Successive Substitutions in an Antibody Fv Directed at a Gammaproteobacterial Orphan Protein

The target was an orphan protein from Gammaproteobacteria, possibly one domain of it: MNNIELSESGNKLAEEIDRLACDYHIKSDQHEILKWEASILWAKSKDLIEDCGLLETLKDSTLLSKWGSYLVKEIPEVAIKVEEFHQHYNRIKSR

The starting antibody Fv, with residues numbered sequentially along each chain: VH: QVQLQESGPGLVKPSETLSLTCTVSGGSISSYYWTWIRQPPGKGLEWIGYIYNREDTSYNPSLKSRVTISVDTSKSQFSLKLSSVTAADTAVYYCATSLGGHPFGKHALGVWGHGTTVTVSS VL: DIQMTQSPSSVSASVGDRVTITCRASQGFDFKLAWYQQKPGKAPKLLIYAADILQSGVPSRFSGSGSGTDFTLTISSLQPEDFATYYCQQSSNGVYTFGQGTKVEIK

A model of the two together, with the target as the first chain:
Amino acid sequence: MNNIELSESGNKLAEEIDRLACDYHIKSDQHEILKWEASILWAKSKDLIEDCGLLETLKDSTLLSKWGSYLVKEIPEVAIKVEEFHQHYNRIKSR
Amino acid sequence: QVQLQESGPGLVKPSETLSLTCTVSGGSISSYYWTWIRQPPGKGLEWIGYIYNREDTSYNPSLKSRVTISVDTSKSQFSLKLSSVTAADTAVYYCATSLGGHPFGKHALGVWGHGTTVTVSS
Amino acid sequence: DIQMTQSPSSVSASVGDRVTITCRASQGFDFKLAWYQQKPGKAPKLLIYAADILQSGVPSRFSGSGSGTDFTLTISSLQPEDFATYYCQQSSNGVYTFGQGTKVEIK
Repeated sequence: MNNIELSESGNKLAEEIDRLACDYHIKSDQHEILKWEASILWAKSKDLIEDCGLLETLKDSTLLSKWGSYLVKEIPEVAIKVEEFHQHYNRIKSR
Repeated sequence: QVQLQESGPGLVKPSETLSLTCTVSGGSISSYYWTWIRQPPGKGLEWIGYIYNREDTSYNPSLKSRVTISVDTSKSQFSLKLSSVTAADTAVYYCATSLGGHPFGKHALGVWGHGTTVTVSS
Repeated sequence: DIQMTQSPSSVSASVGDRVTITCRASQGFDFKLAWYQQKPGKAPKLLIYAADILQSGVPSRFSGSGSGTDFTLTISSLQPEDFATYYCQQSSNGVYTFGQGTKVEIK
């Protein structure tokens, strides 16, 4: 899967997750988790095309590890798709 | 840097409405959780509520029926109204806000005002 | 509603001591816990957010740990300026709850 195909996949997954957030109360932890995950997917999808980099908050390994663990625990079906995308992204960016 | 300052009357009579204003300076007031906290003399911190994005509010369930938080963007201010006050509402009132952004930190109150003492007495 | 219980209520310690404060939630939430320091007559100051992330400008002798229901603030080597009351705060589901506070006194 090349950068363009992965970027399109990331944008589609972000849209699905953003839409799923609407199934939860706006103040719920699930809504907050899903909205933030969508923003990460959009940022990485943009970076794949524009090579513009990520915000420093998205590079913090401690925050990313906490985020990944929380997502697996709370919304496991979404976590599987998200993990696959991030693994592909990391493989492309590992040069 | 964002700075916050509380203002309002220091003395309020029982059964009246406590009204406080927090003035925001030194930064943008967009997309932050504009928060009120109080501290009765010699006691701990109690969250009153917040307003996000001008109209999205969350209130302490024990105070919810008496609390209104609102924003006036033209004056860079947000306010607290607490109705039907009693002596139990005597406290130092703080305004505070998060720096916004990341969901892990967006509810952490990184900026605080100096606090204003409100006494409820006849 | 999540209740937050801090322990101890107070601790008396000497300069250079390691001080540990705990905060326990009545229900599990994960990492949305913050720690504040409050000196007499002053507003609280944020020390730690997301359970263990140090706020900018806070000395590295402060650290946080924990998840689920049990959280800890540690001061590795107590300094004279650390005399204060410390509060934890959770923010699950858009509702904030503070612990009752822990007073740290210099022996």

Every structure and every effect on binding reported here was computed from models, not measured, and should be read as a prediction.

1. The first step combined heavy Y50W in CDR-H2, heavy F104I in CDR-H3 and light N93G in CDR-L3. Predicted binding was weaker than that of the starting design, which remained the baseline. Neither version could be placed reliably on the target, so no contact explains the result. The substitutions enlarged one aromatic residue, replaced another with an aliphatic one and removed a polar side chain, and their effects cannot be separated.

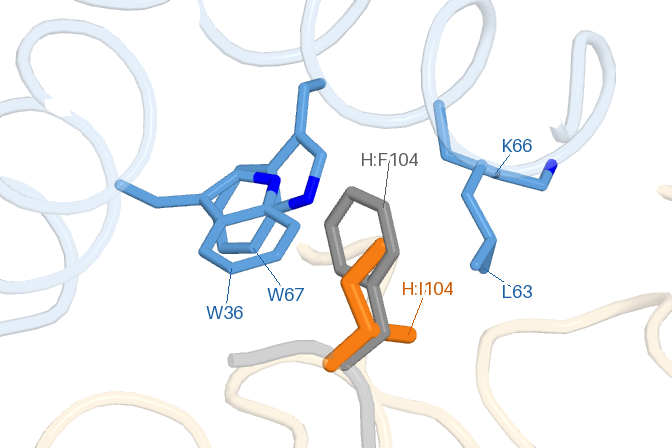
Heavy F104I, with the old side chain in gray, the new one in orange and target residues Trp36, Leu63, Lys66 and Trp67 in blue. In every panel, a dashed line is a polar contact in that particular model; the text goes by what most predictions agree on, which may be fewer bonds.

2. Light F31Y, in CDR-L1, was then made alone. It was predicted to be deleterious, and the baseline did not change. The substitution adds a hydroxyl group to an aromatic ring, but with neither version reliably placed, the contacts offer no reason for the loss.

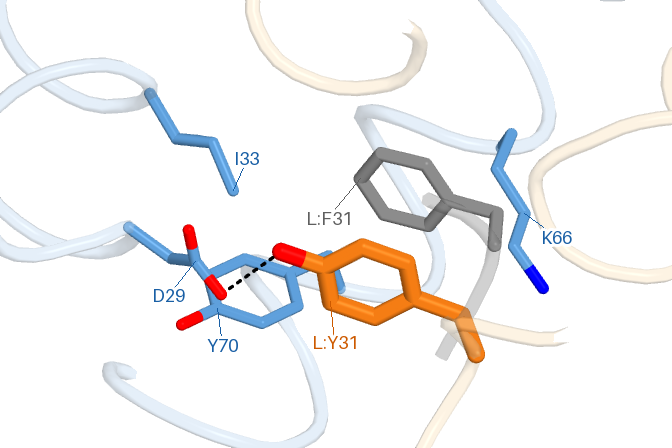
Light F31Y, shown with target residues Asp29, Ile33, Lys66 and Tyr70.

3. Three heavy-chain substitutions followed together: R54G in CDR-H2, and G101P and K106R in CDR-H3. The combination scored above the baseline in predicted binding and replaced it. The model now showed heavy Pro101 against target Trp36 and Thr57, and heavy Arg106 in contact and in a salt bridge with target Glu32. Heavy Gly54 had no lasting contact with the target. The nonpolar and charge-paired contacts probably helped, although the gain cannot be assigned to any one substitution.

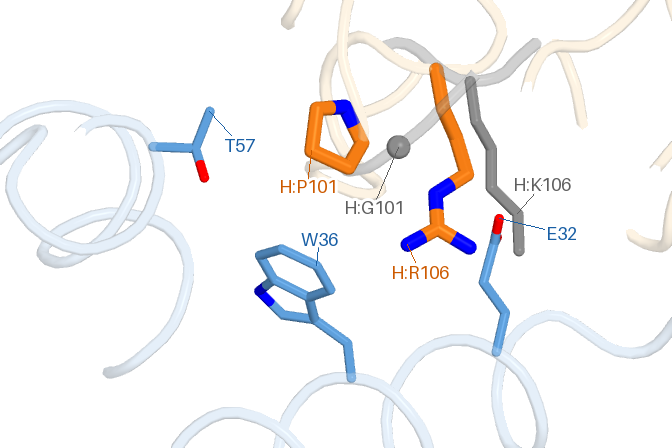
Heavy G101P and K106R, shown with target residues Glu32, Trp36 and Thr57.

4. Heavy F104V in CDR-H3 was paired with light F29V in CDR-L1. The pair was computed to be strongly unfavorable, and the baseline stood. Heavy Phe104 had lain against target Leu63, Lys66 and Trp67, and light Phe29 against target Asp29, Tyr70 and Glu74. The variant had no reliable placement. Valine is smaller and lacks an aromatic ring, so lost contact surface is a likely reason, but the two positions were not tested apart.

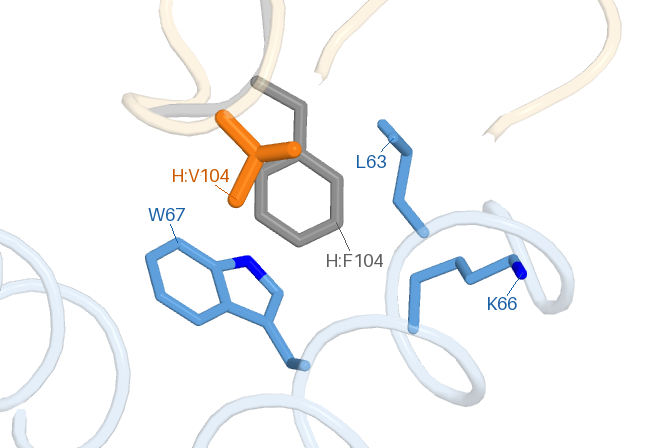
Heavy F104V, shown with target residues Leu63, Lys66 and Trp67.

5. Heavy P101L was tested alone. Predicted binding was far weaker, so proline was kept. Heavy Pro101 had touched target Trp36 and Thr57, whereas the leucine variant could not be placed with confidence. Leucine is also nonpolar, so hydrophobic character alone does not seem to be enough here; its larger, more flexible side chain may have suited the site less well.

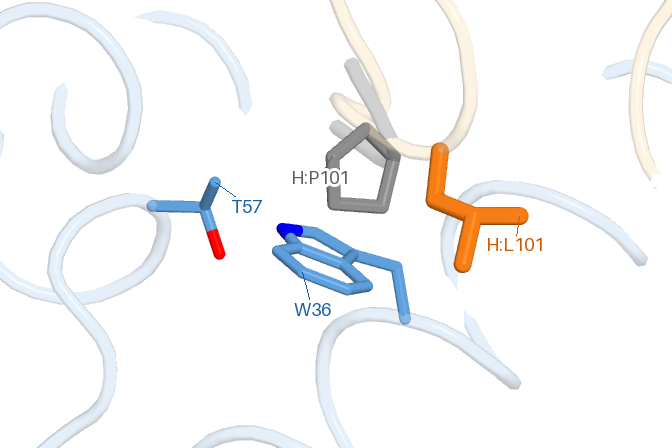
Heavy P101L, shown with target residues Trp36 and Thr57.

6. Light F31Y returned, now joined by light V95I in CDR-L3. Together they were predicted to be beneficial, and both entered the baseline. Light Phe31 had contacted target Ile33 and Tyr70; light Tyr31 kept only the Tyr70 contact. Position 95 had no lasting target contact before or after, and a backbone hydrogen bond between light Gly94 and target Lys27 disappeared. The listed contacts therefore do not account for the gain, nor do they show which substitution produced it.

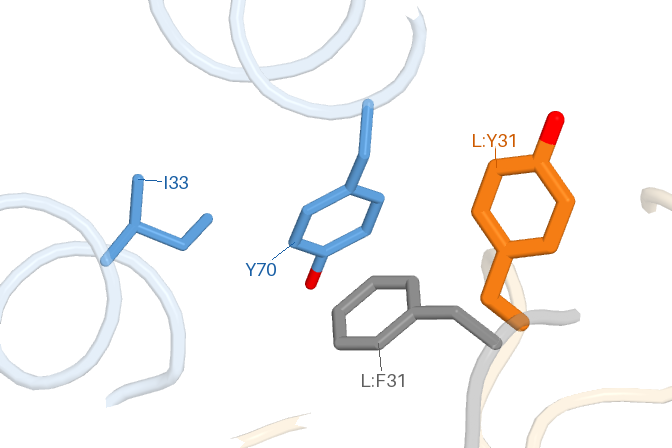
Light F31Y, shown with target residues Ile33 and Tyr70.

7. Heavy P101G restored the glycine of the starting design at this position. It scored far below the baseline in predicted binding and was not retained. Heavy Pro101 had rested on target Trp36; heavy Gly101 made only marginal contact with Trp36 and Thr57. Elsewhere, light Ile53 moved from target Lys66 to Leu63, and light Asp30 lost its packing against Lys73 and its proximity to the like-charged Glu74. Glycine has no side chain to cover the tryptophan, which probably contributed.

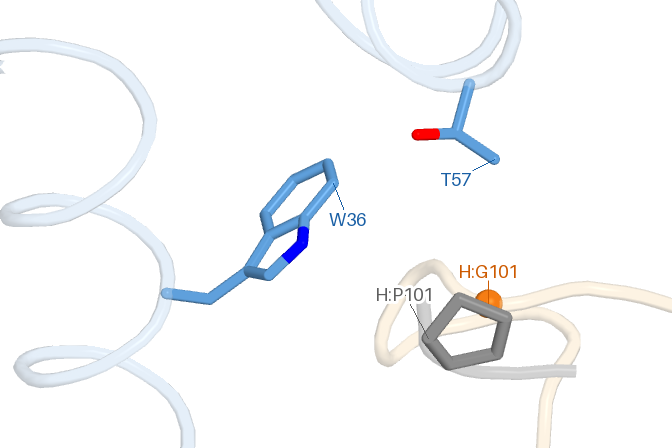
Heavy P101G, shown with target residues Trp36 and Thr57.

8. Heavy H107R, in CDR-H3, was predicted to be highly deleterious, and the baseline was unchanged. Heavy His107 had formed a hydrogen bond to target Glu32, while the arginine variant had no dependable pose. An arginine could in principle pair with this glutamate, so charge does not explain the loss; the greater size of the side chain may have mattered.

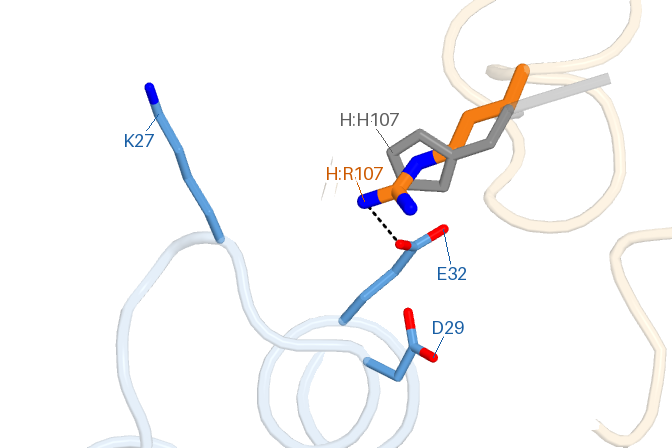
Heavy H107R, shown with target residues Lys27, Asp29 and Glu32.

9. Light D30W in CDR-L1 was combined with light S92P in CDR-L3. Predicted binding was weaker, and neither substitution was carried forward. Light Asp30 had contacted target Tyr70 and Lys73, with a salt bridge to Lys73, while lying near Glu74. Light Trp30 touched Lys66 and Tyr70 instead. Light Ser92 lost its hydrogen bond to target Asp29, leaving proline in only slight contact. New contacts from light Phe29 to Asp29 and light Tyr31 to Glu32 did not offset the change. Loss of the charge pair is a plausible cause, though the two effects remain mixed.

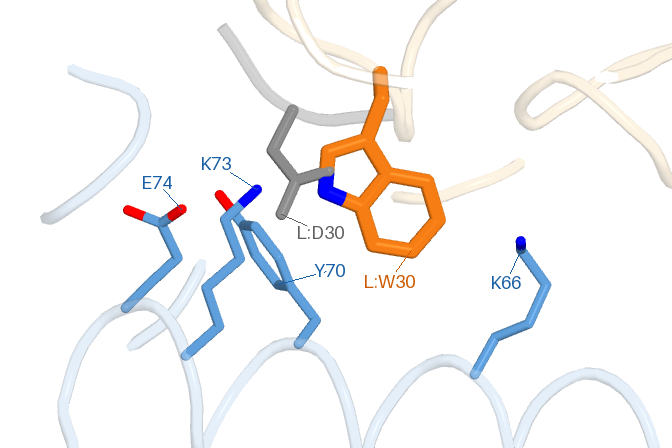
Light D30W, shown with target residues Lys66, Tyr70, Lys73 and Glu74.

10. Heavy H102N and heavy R106K, both in CDR-H3, were made with light Y31F in CDR-L1. The trio was computed to be strongly unfavorable and was set aside. In the baseline, heavy His102 contacted target Trp36, Leu63 and Trp67, heavy Arg106 paired with Glu32, and light Tyr31 contacted Tyr70. None of these contacts could be confirmed in the variant. Asparagine lacks histidine's aromatic ring, which may have weakened the fit to the tryptophans, but the share of each substitution is unknown.

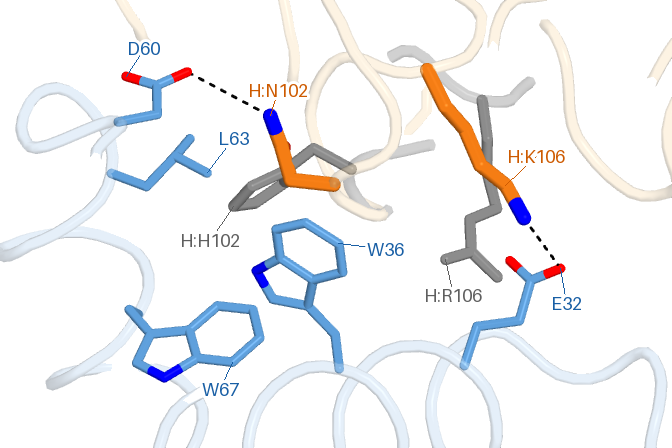
Heavy H102N and R106K, shown with target residues Glu32, Trp36, Asp60, Leu63 and Trp67.

11. Light I53G, in CDR-L2, scored far below the baseline in predicted binding, so isoleucine stayed. Light Ile53 had lain against target Lys66, and the glycine variant had no trustworthy placement. Removing the whole side chain probably cost contact with the long lysine.

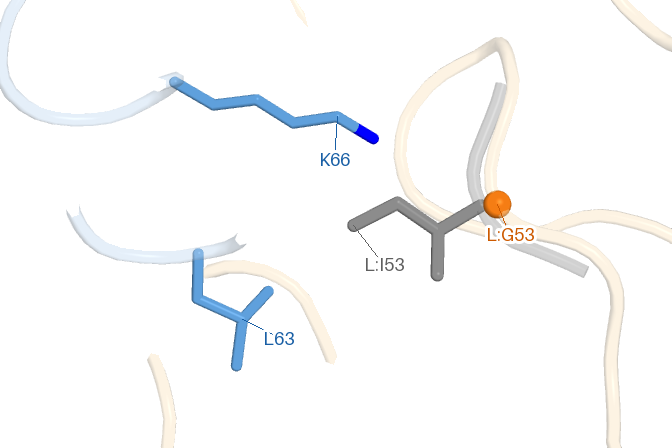
Light I53G, shown with target residues Leu63 and Lys66.

12. Heavy S58D, in CDR-H2, gave far weaker predicted binding, and the baseline held. Heavy Ser58 had contacted target Lys27. Aspartate would be expected to attract a lysine, yet the variant could not be placed reliably. The contacts do not explain this result, which shows that opposite charge alone did not secure a favorable prediction.

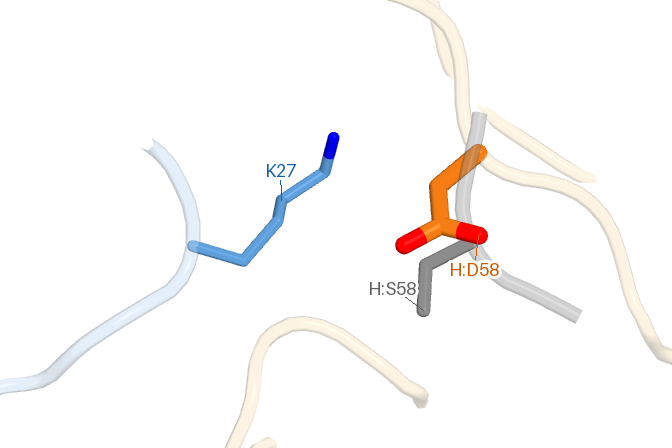
Heavy S58D, shown with target residue Lys27.

13. Heavy H102L in CDR-H3 was joined by light D30W and light K32Y in CDR-L1. The combination was predicted to be severely deleterious, leaving the baseline in place. Heavy His102 had covered target Trp36, Leu63 and Trp67; light Asp30 had paired with Lys73; light Lys32 had formed salt bridges with Asp29 and Glu32. The variant had no reliable pose. Two charged side chains were lost at once, a likely contributor, but the effect of leucine at 102 cannot be isolated.

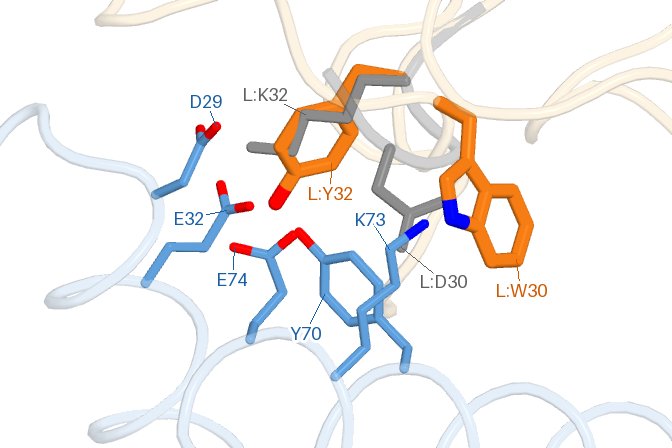
Light D30W and K32Y, with the variant laid onto the earlier design's pose, shown with target residues Asp29, Glu32, Tyr70, Lys73 and Glu74.

14. Light I53Y, in CDR-L2, was computed to be strongly unfavorable and was not adopted. Light Tyr53 still contacted target Lys66, as isoleucine had, and light Phe29 gained contact with Asp29. However, heavy Pro103 lost its contact with Glu32, and light Asp30 lost its packing against Lys73 and its proximity to Glu74. The bulkier aromatic side chain may have disturbed neighboring contacts while keeping its own.

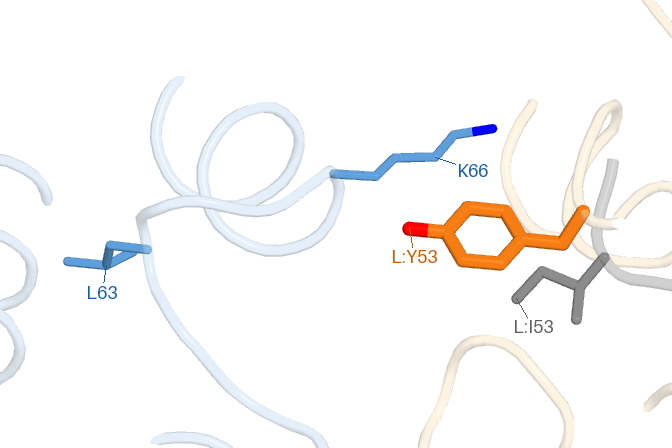
Light I53Y, shown with target residues Leu63 and Lys66.

15. Light Y49W, at a framework position beside CDR-L2, was predicted to be beneficial and joined the baseline. Light Tyr49 had made no lasting contact with the target, whereas light Trp49 lay against target Leu63. Tryptophan's larger nonpolar surface probably suits this leucine.

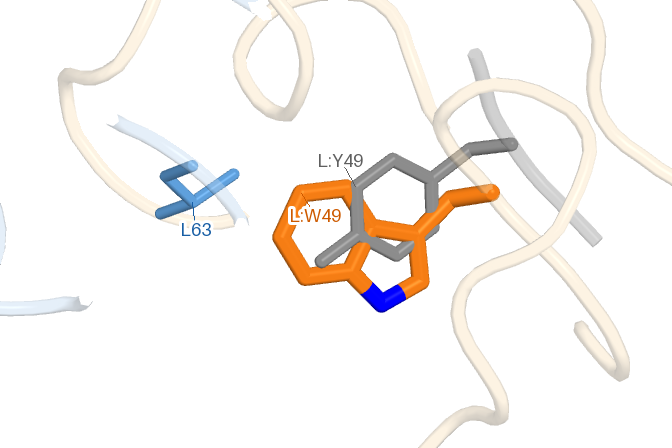
Light Y49W, shown with target residue Leu63.

16. Heavy F104Y and heavy R106N in CDR-H3 were made with light A50Y in CDR-L2. Predicted binding was far weaker, and the baseline was kept. Heavy Phe104 had contacted target Lys66, Trp67 and Tyr70, heavy Arg106 had held its salt bridge with Glu32, and light Ala50 had only grazed Lys66. The variant was not placed confidently. Neutral asparagine cannot replace arginine's charge, a probable part of the loss, but the three effects remain inseparable.

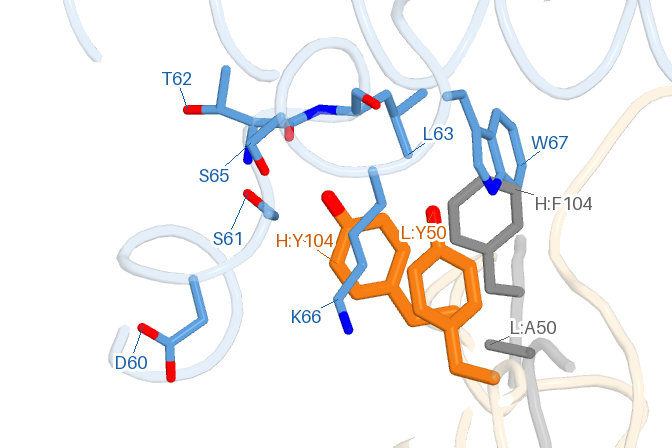
Heavy F104Y and light A50Y, shown with target residues Asp60, Ser61, Thr62, Leu63, Ser65, Lys66 and Trp67.

The best design was the baseline set at step 15, carrying heavy R54G, G101P and K106R with light F31Y, V95I and Y49W. Its predicted binding was far stronger than that of the starting design, and its modelled interface was confident: VH: QVQLQESGPGLVKPSETLSLTCTVSGGSISSYYWTWIRQPPGKGLEWIGYIYNGEDTSYNPSLKSRVTISVDTSKSQFSLKLSSVTAADTAVYYCATSLGPHPFGRHALGVWGHGTTVTVSS VL: DIQMTQSPSSVSASVGDRVTITCRASQGFDYKLAWYQQKPGKAPKLLIWAADILQSGVPSRFSGSGSGTDFTLTISSLQPEDFATYYCQQSSNGIYTFGQGTKVEIK

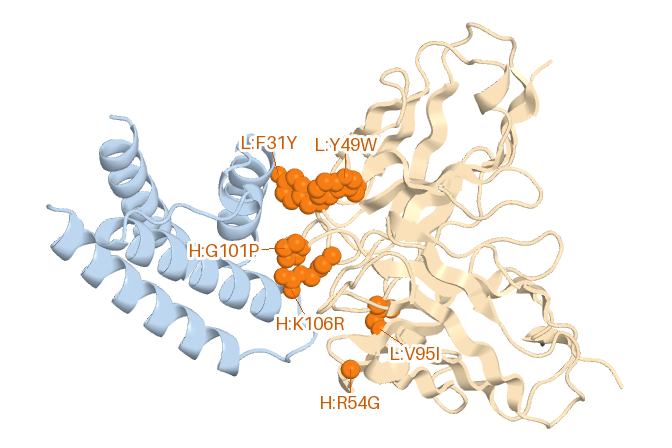
The whole final complex, with the target in pale blue, the binder in pale orange and the side chains that differ from the start as orange spheres.

Taken together, the predictions favor a binder that covers the target's Trp36, Leu63 and Trp67 with a compact CDR-H3 and surrounds that patch with matched charges. Heavy position 101 gives the clearest lesson: proline was favored over both glycine and leucine when each was tested alone. Heavy 102 and 104 appear to need histidine and phenylalanine, since every replacement tried fell in a losing combination, though none was isolated. Light 49 favors tryptophan against Leu63, and light 53 favors isoleucine over glycine or tyrosine beside Lys66.

For the charged residues, the model supports heavy Arg106 and light Lys32 facing the acidic Glu32, with Lys32 also pairing with Asp29, and light Asp30 facing Lys73. Their replacements were tried only in combinations, so the individual contributions remain uncertain. Added charge is not a safe shortcut: heavy H107R and S58D were both strongly disfavored despite acidic or basic partners nearby, so histidine and serine are best kept there. Light Tyr31 remains ambiguous, having lost alone in the starting design and gained alongside V95I later. The predictions therefore advise against shrinking the central CDR-H3 side chains, removing the charge pairs or adding bulk at light 53.